# Antibody substitutions at a charged surface of an aldo/keto reductase

The site on this Bacillota oxidoreductase, an aldo/keto reductase family protein, posed an awkward chemical problem. Its helices and loops mixed arginines and lysines with acidic residues and tyrosines. An antibody had to accommodate both signs of charge while finding enough nonpolar surface to bury.

Target sequence: MMKMVKLNNGVEMPILGFGVFQVTDLAVAQRAVLDAIKSGYRLIDTAQAYGNEEAVGRAIKQSGIDRKELFITTKLWLTDTGYDATKKAFQASLKRLQLDYIDLYLIHQPWGDVHGSWRAMEDLYREGKIRAIGFGSNRP

Starting antibody Fv: VH: QVQLVQSGAEVKKPGASVKVSCKASGYTFTSRGIHWVRQAPGQGLEWMGYIVIRFGEAKYNEKFKGKATMTSDTSASTAYMELSSLRSDDTAVYYCAREAGTDPKGLGYWGQGTTVTVSS VL: DIVMTQSPSTLSASVGDRVTITCKASQSIYSRLAWYQQKPGKAPKLLISDATRLQSGVPSRFSGSGSGTEFTLTISSLQPDDFATYFCQQYDYEPSTFGQGTKLEIK

Predicted complex (target, then binder):
Amino acid sequence: MMKMVKLNNGVEMPILGFGVFQVTDLAVAQRAVLDAIKSGYRLIDTAQAYGNEEAVGRAIKQSGIDRKELFITTKLWLTDTGYDATKKAFQASLKRLQLDYIDLYLIHQPWGDVHGSWRAMEDLYREGKIRAIGFGSNRP
Amino acid sequence: QVQLVQSGAEVKKPGASVKVSCKASGYTFTSRGIHWVRQAPGQGLEWMGYIVIRFGEAKYNEKFKGKATMTSDTSASTAYMELSSLRSDDTAVYYCAREAGTDPKGLGYWGQGTTVTVSS
Amino acid sequence: DIVMTQSPSTLSASVGDRVTITCKASQSIYSRLAWYQQKPGKAPKLLISDATRLQSGVPSRFSGSGSGTEFTLTISSLQPDDFATYFCQQYDYEPSTFGQGTKLEIK
Repeated sequence: MMKMVKLNNGVEMPILGFGVFQVTDLAVAQRAVLDAIKSGYRLIDTAQAYGNEEAVGRAIKQSGIDRKELFITTKLWLTDTGYDATKKAFQASLKRLQLDYIDLYLIHQPWGDVHGSWRAMEDLYREGKIRAIGFGSNRP
Repeated sequence: QVQLVQSGAEVKKPGASVKVSCKASGYTFTSRGIHWVRQAPGQGLEWMGYIVIRFGEAKYNEKFKGKATMTSDTSASTAYMELSSLRSDDTAVYYCAREAGTDPKGLGYWGQGTTVTVSS
Repeated sequence: DIVMTQSPSTLSASVGDRVTITCKASQSIYSRLAWYQQKPGKAPKLLISDATRLQSGVPSRFSGSGSGTEFTLTISSLQPDDFATYFCQQYDYEPSTFGQGTKLEIK
């Protein structure tokens, strides 16, 4: 039985997560994520800035697990803040991940046009593209 | 092509509840949220909240928390709003609505409205 | 809550007139404002979103302007079909709120 925590909006998030920070080789990242899913991890944490969202997406597809069983987190990088830039960056992340929606989308660092980014993320939430939005803690 | 068709008028006594339906067609039902807006007789428009259909998650105007419950049935492409503990001041036309497109965010598609009358 | 105040509450005009309806927000809503037309017994119809963007199928005699706290809807040459009640709506901050309405009547 996987343990969960409840976010501010009532969304449940697994407490056991697998992060792909600093896994730069895409084949290695894909294998690691697939192995993590097979081992019982259901939360996968990536970011635009990690450069490995495509590998995460391939692993998810390869796993054959029901998308609803997974909790996928990614993050907007500071170079893409603002309303229009956030929408473009989000669509690119979604395409690399090969997903229809993201469970948690974070502003990676609070710089630039954060108001515009937040409004874009709220609009994506209402469209059913994001389950929860927030600000992330950066891990170098 | 996008259509929202609501259930028919309801007459209720104080203390009862009512569930209004909003059947969507002409688009992928899970791709957009459904908003609910009420209009009391001779009054303006009042936003009640929305439901994110893909997740079945609702967000309410604080004024209507505890009064309104928004749900959906994706297999039937139908959104619902239930009003509990009805009072005479709940008498209104209730609309479901969907945002126009990805940009802009106005409510571009509306149901025909459901009149709920609460009288003793 | 953001209060949206429309003026005037009622406007009498003749076919061919240029009319202007204003909407004032109690705080900045940037450009996140929509205008609606409503006729008796009918659902509202979206005219303009994002303060200035005309909805597809809406006649070009309708236009919107403004940003921040003050917005206007203009009908450049009033037609018989335009006699209705008009509402503004802000969607920048939840809860979304509507103005109280402006009833446009034939003179």

H: and L: mark the antibody's heavy and light chains, and unprefixed residues belong to the target. Numbering is sequential along each chain rather than following an antibody scheme. All structures and binding changes were computed predictions, not measurements. Each mutant was built on and compared with the incumbent, the best design up to that point.

## H:Phe55→Gln + L:Arg32→Asn

Predicted affinity fell sharply with this pair. In the starting design, H:Phe55 in CDR-H2 lay against Tyr101, Gly128, Ile130 and Arg131, while L:Arg32 in CDR-L1 formed a salt bridge with Asp123 despite the nearby positive charges of Arg119 and Arg126. The mutant could not be placed reliably on the target. Losing either the aromatic packing or the salt bridge could have been responsible.

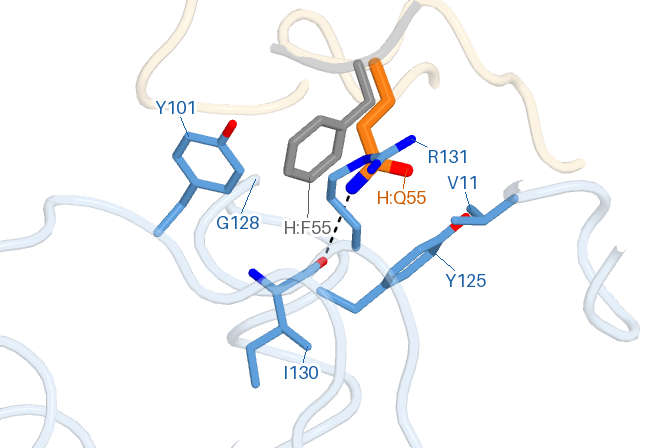
H:Phe55→Gln, with the old side chain in gray, the new one in orange, and target residues including Tyr101, Ile130 and Arg131 in blue. In every panel, a dashed line is a polar contact in that particular model; some don't hold up in repeat predictions, and the text doesn't count them.

## H:Ser31→Thr + H:Gly33→Val + H:Phe55→Thr + L:Tyr93→Phe

This mutant was predicted to bind far more weakly, and its binding mode was uncertain. H:Ser31 and L:Tyr93 had only grazed the target, whereas H:Gly33 had made a main-chain hydrogen bond to the backbone of Arg126. A branched valine might have crowded that bond, and threonine offered much less surface than the H:Phe55 ring, but the effects could not be separated.

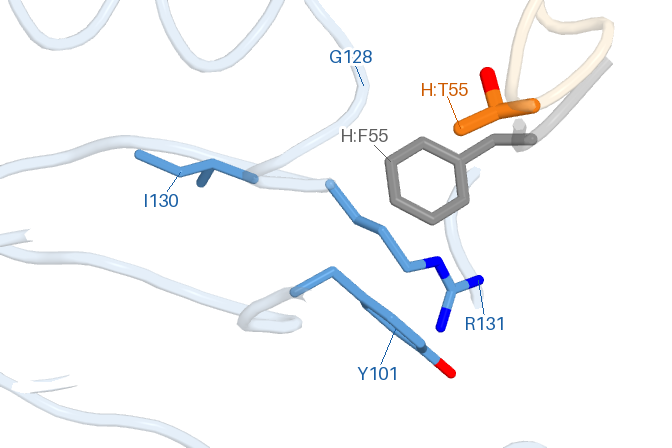
H:Phe55→Thr beside target Tyr101, Gly128, Ile130 and Arg131.

## H:Val52→Thr + H:Asp103→Leu

Together these substitutions caused a steep fall in predicted affinity. H:Val52 had rested against Tyr125, and H:Asp103 in CDR-H3 had just reached Lys87. Threonine kept valine's shape but brought a hydroxyl to a nonpolar contact, while leucine removed a negative charge near the lysine. With no dependable model of the complex, both explanations remained conjecture.

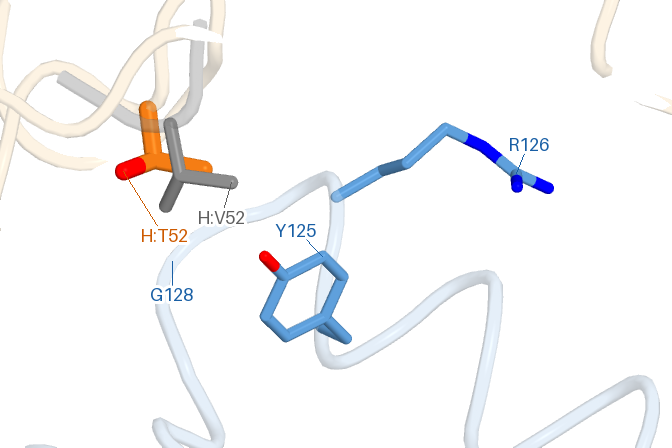
H:Val52→Thr with target Tyr125, Arg126 and Gly128.

## H:Phe55→Val + L:Asp92→Glu

The mutant was predicted to bind much more weakly, leaving the starting design as the incumbent. Valine preserved hydrophobicity at H:55 but lacked the ring's reach. Glutamate preserved the charge of L:Asp92, which had paired with Arg119, but lengthened the side chain. No convincing complex emerged, suggesting that geometry mattered at one or both positions.

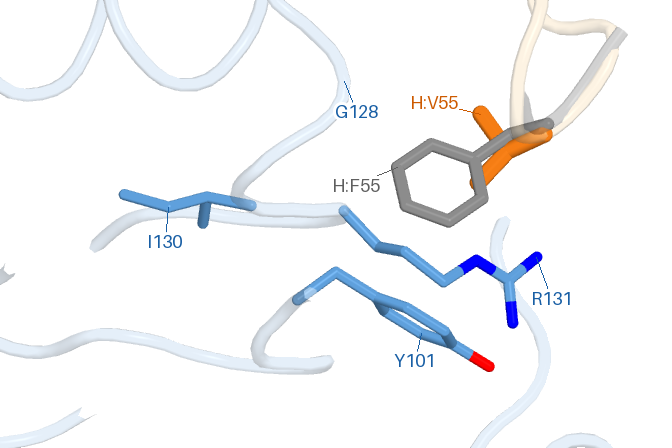
H:Phe55→Val, superimposed on the earlier design's pose, near target Tyr101, Gly128, Ile130 and Arg131.

## H:Gly33→Ala

Predicted affinity rose with this single CDR-H1 substitution, and the mutant became the incumbent. Alanine retained the backbone hydrogen bond to Arg126 and added packing against that residue. Elsewhere, H:Lys59 met Tyr125, H:Asp103 formed a salt bridge with Lys87, and L:Asp92 hydrogen-bonded to His115. The methyl group probably filled a small gap, and it may also have steadied the loop, since alanine allows fewer conformations than glycine.

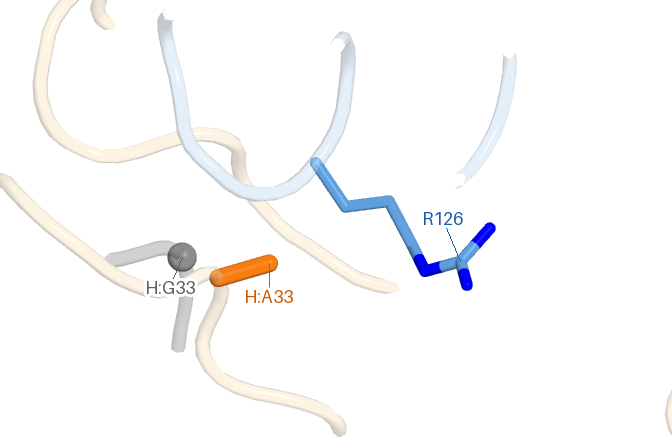
H:Gly33→Ala next to target Arg126.

## H:Glu57→Gln + L:Tyr93→Asp

This mutant was predicted to bind more tightly, and both substitutions were carried forward. H:Glu57 had made a hydrogen bond to Tyr125 and a salt bridge with Arg131. Glutamine instead lay against Tyr125 and hydrogen-bonded to the Arg131 backbone, while L:Asp93 came just within reach of Arg119.

H:Arg54 also gained a salt bridge and a backbone hydrogen bond with Asp100, although H:Phe55 lost Ile130 and H:Lys59 lost Tyr125. The benefit could have come from a resettled CDR-H2, from negative charge near Arg119, or from both.

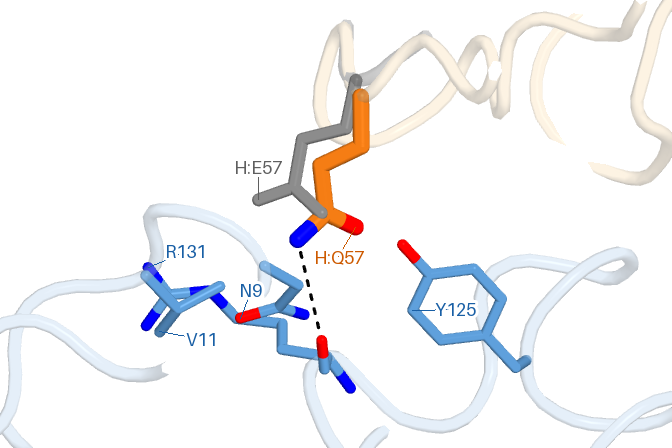
H:Glu57→Gln among target Asn9, Val11, Tyr125 and Arg131.

## H:Arg32→Phe + H:Ile53→Pro + L:Ile29→Val + L:Ser96→Trp

These four substitutions raised predicted affinity, and all passed into the incumbent. L:Trp96 in CDR-L3 reached Arg126, where serine had made no lasting contact. H:Phe32 only brushed Arg126 and Glu127, as the arginine had, and neither H:Pro53 nor L:Val29 engaged the target. H:Thr102 gained packing against Glu127, while H:Asp103 lost its salt bridge.

An indole suits arginine's flat, cationic end, which made tryptophan an attractive explanation. Removing a positive charge near Arg126 or stiffening CDR-H2 with proline could also have contributed.

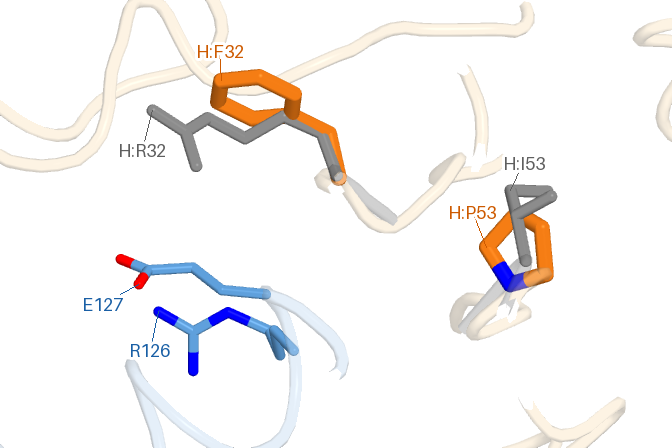
H:Arg32→Phe + H:Ile53→Pro with target Arg126 and Glu127.

## H:Tyr50→Trp + L:Tyr30→Trp

With both rings enlarged, predicted affinity fell. H:Trp50 kept the tyrosine's contacts with Tyr125 and Arg126, and L:Trp30 stayed against His115 while adding a hydrogen bond to it. However, H:Val52 lost Tyr125, H:Arg54 lost its bond to the Asp100 backbone, and L:Asp93 lost the salt bridge it had by then formed with Arg119. The extra bulk seemed to have been accommodated at the neighbours' expense.

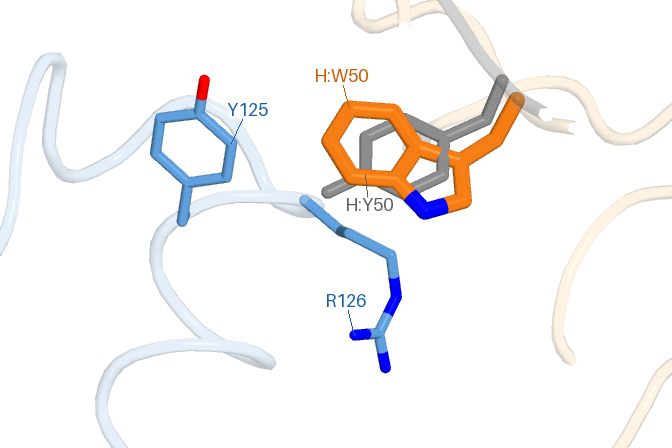
H:Tyr50→Trp beside target Tyr125 and Arg126.

## H:Val52→Trp + H:Arg54→Asp + L:Glu94→Trp + L:Trp96→Tyr

Far weaker binding was predicted for this combination, which had no well-defined position on the target. H:Val52 had fitted against Tyr125 and Arg126, where tryptophan was probably too large. Aspartate at H:54 reversed the charge facing Asp100, and tyrosine at L:96 shrank the ring beside Arg126. L:Glu94 had made no regular contact. Several of these changes could have done harm.

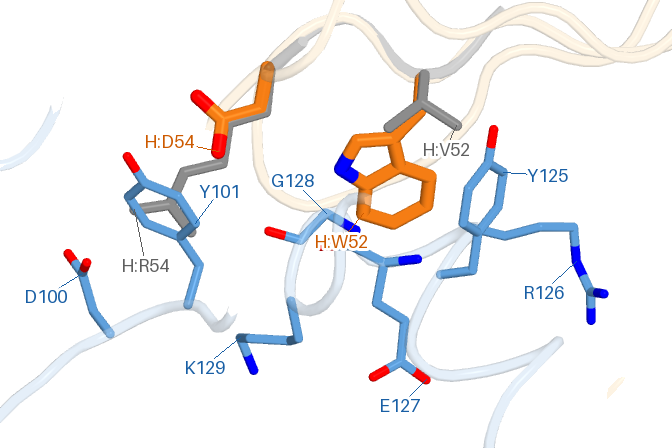
H:Val52→Trp + H:Arg54→Asp, superimposed on the earlier design's pose, with target residues including Asp100, Tyr101, Tyr125 and Arg126.

## H:Phe55→Ile + L:Glu94→Asp

The pair lowered predicted affinity and was dropped. Isoleucine kept contact with Arg131 and picked up Tyr125, but gave up Tyr101 and Gly128. H:Tyr50 also lost Tyr125, and H:Arg54 let go of Asp100. Neither acid at L:94 engaged the target, so the likelier cause was that a branched aliphatic side chain could not seat CDR-H2 as the flat ring had.

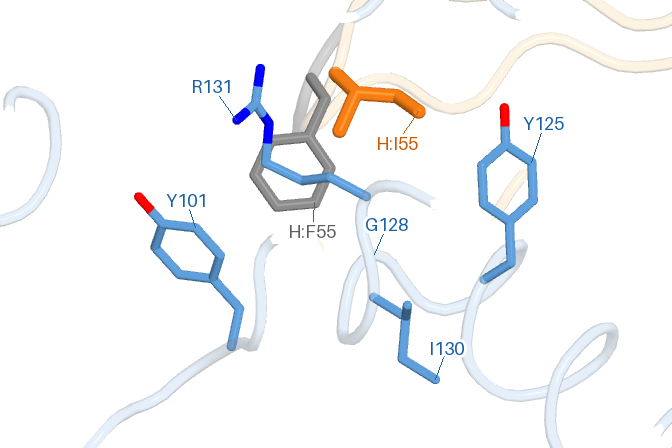
H:Phe55→Ile among target Tyr101, Tyr125, Gly128, Ile130 and Arg131.

## H:Phe32→Tyr + H:Gln57→Glu + H:Thr102→Ser + H:Lys105→Ser

This mutant was predicted to bind more weakly. In CDR-H3, H:Thr102 had contacted Lys87 and Glu127, and H:Lys105 had lain against Asp123 and paired with Glu127. Neither serine maintained a contact, and H:Tyr32 remained peripheral.

H:Glu57 recovered its salt bridge with Arg131, H:Phe55 regained Ile130 and H:Asp103 regained Lys87, but H:Arg54 lost its salt bridge with Asp100. The restored interactions apparently did not make up for those lost.

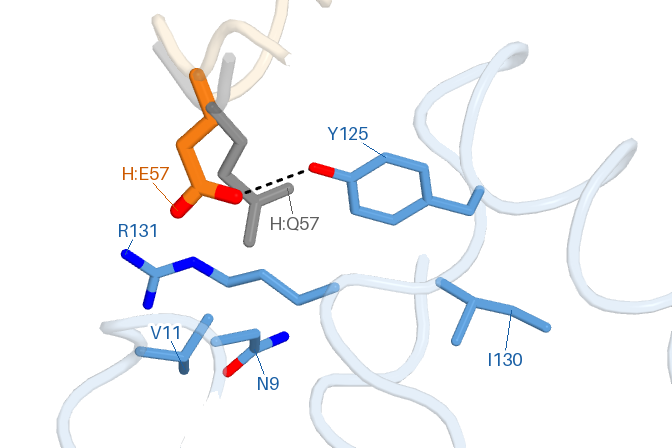
H:Gln57→Glu with target residues including Tyr125, Ile130 and Arg131.

## H:Thr102→Ser + L:Asp93→Glu

Predicted affinity was essentially unchanged, and the incumbent stayed. Serine hydrogen-bonded to Glu127, replacing threonine's packing there and its backbone bond to Lys87. L:Glu93 did not keep the aspartate's salt bridge with Arg119. Either those contacts contributed little, or the new hydrogen bond offset their loss.

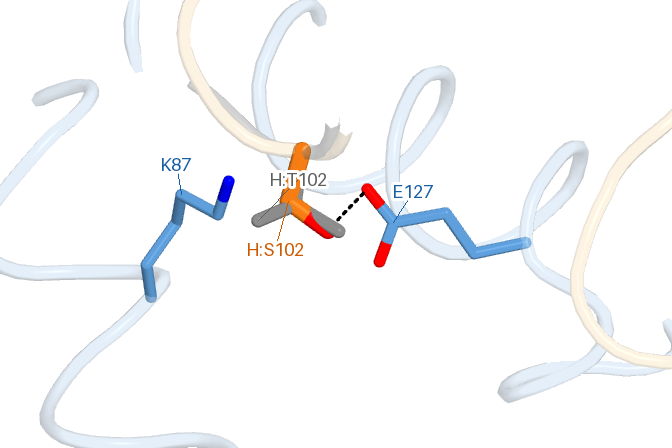
H:Thr102→Ser near target Lys87 and Glu127.

## H:Val52→Trp

On its own, this substitution made predicted affinity fall sharply. Valine had sat against Tyr125 and Arg126, and no reliable complex was obtained with tryptophan, most plausibly because the indole had no room. This change alone could therefore have accounted for the earlier result with four substitutions, though that did not clear the other three.

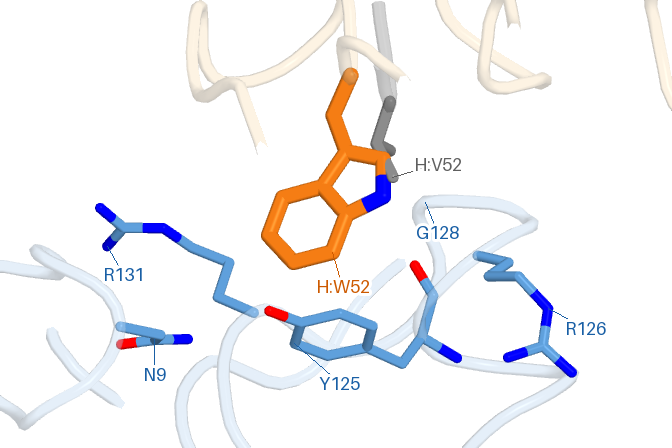
H:Val52→Trp with target residues including Tyr125, Arg126 and Gly128.

## H:Glu99→Asn + L:Tyr30→Ala

Weaker binding was predicted for this pair. Asparagine lost H:Glu99's salt bridge with Arg126, and alanine lost L:Tyr30's packing against His115. L:Glu94 paired with Arg126 instead, but H:Arg54 disengaged from Asp100 and Tyr101. The replacement salt bridge seemed insufficient, although the cost of each substitution was unresolved.

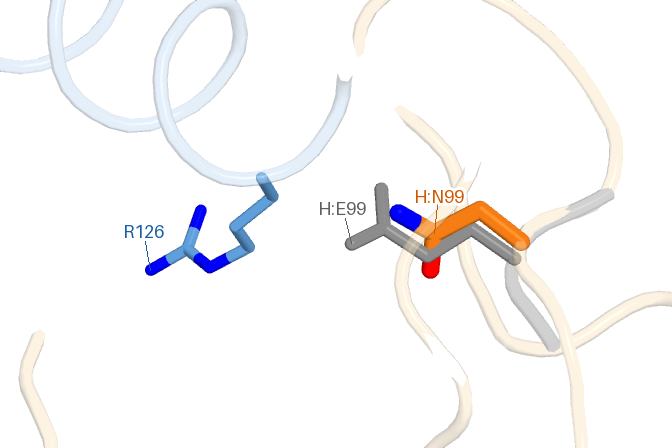
H:Glu99→Asn beside target Arg126.

## The final design and what the target favored

The best design carried H:Arg32→Phe + H:Gly33→Ala + H:Ile53→Pro + H:Glu57→Gln + L:Ile29→Val + L:Tyr93→Asp + L:Ser96→Trp. It was predicted to bind far more tightly than the start, with a confidently modelled interface.

Final sequence: VH: QVQLVQSGAEVKKPGASVKVSCKASGYTFTSFAIHWVRQAPGQGLEWMGYIVPRFGQAKYNEKFKGKATMTSDTSASTAYMELSSLRSDDTAVYYCAREAGTDPKGLGYWGQGTTVTVSS VL: DIVMTQSPSTLSASVGDRVTITCKASQSVYSRLAWYQQKPGKAPKLLISDATRLQSGVPSRFSGSGSGTEFTLTISSLQPDDFATYFCQQYDDEPWTFGQGTKLEIK

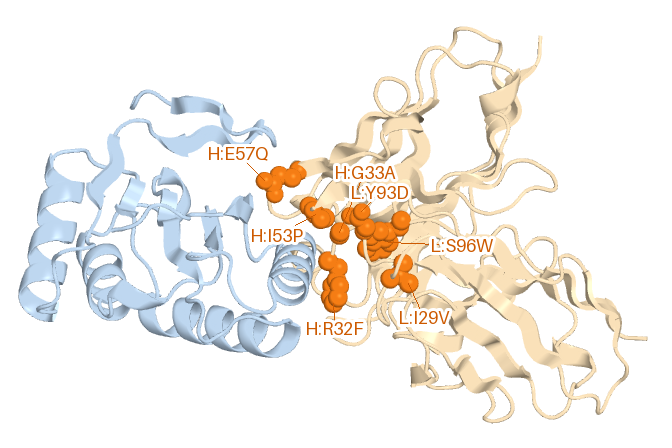
The final complex, with the target in pale blue, the antibody in pale orange and the side chains that differ from the start as orange spheres.

The predictions favored a close fit around Tyr125 and Arg126: small nonpolar side chains at H:Ala33 and H:Val52, aromatic rings at H:Tyr50 and L:Trp96, and a countercharge at H:Glu99. Of the retained substitutions, only alanine at H:33 was shown to help by itself.

Beside this core, the preferred designs placed the flat ring of H:Phe55 against Tyr101, Gly128 and Arg131, the cation of H:Arg54 at Asp100, and a neutral amide at H:57. Elsewhere, H:Lys105 paired with Glu127, L:Arg32 with Asp123 and L:Asp92 with Arg119, while L:Tyr30 covered His115. Conservative changes at H:102 and L:93 were tolerated together.

The clearest thing to avoid was tryptophan's bulk at H:52. With less certainty, because the substitutions came in groups, the predictions also disfavored removing the H:55 ring, enlarging both H:Tyr50 and L:Tyr30, and giving up the CDR-H3 charges that faced Arg126 and Glu127.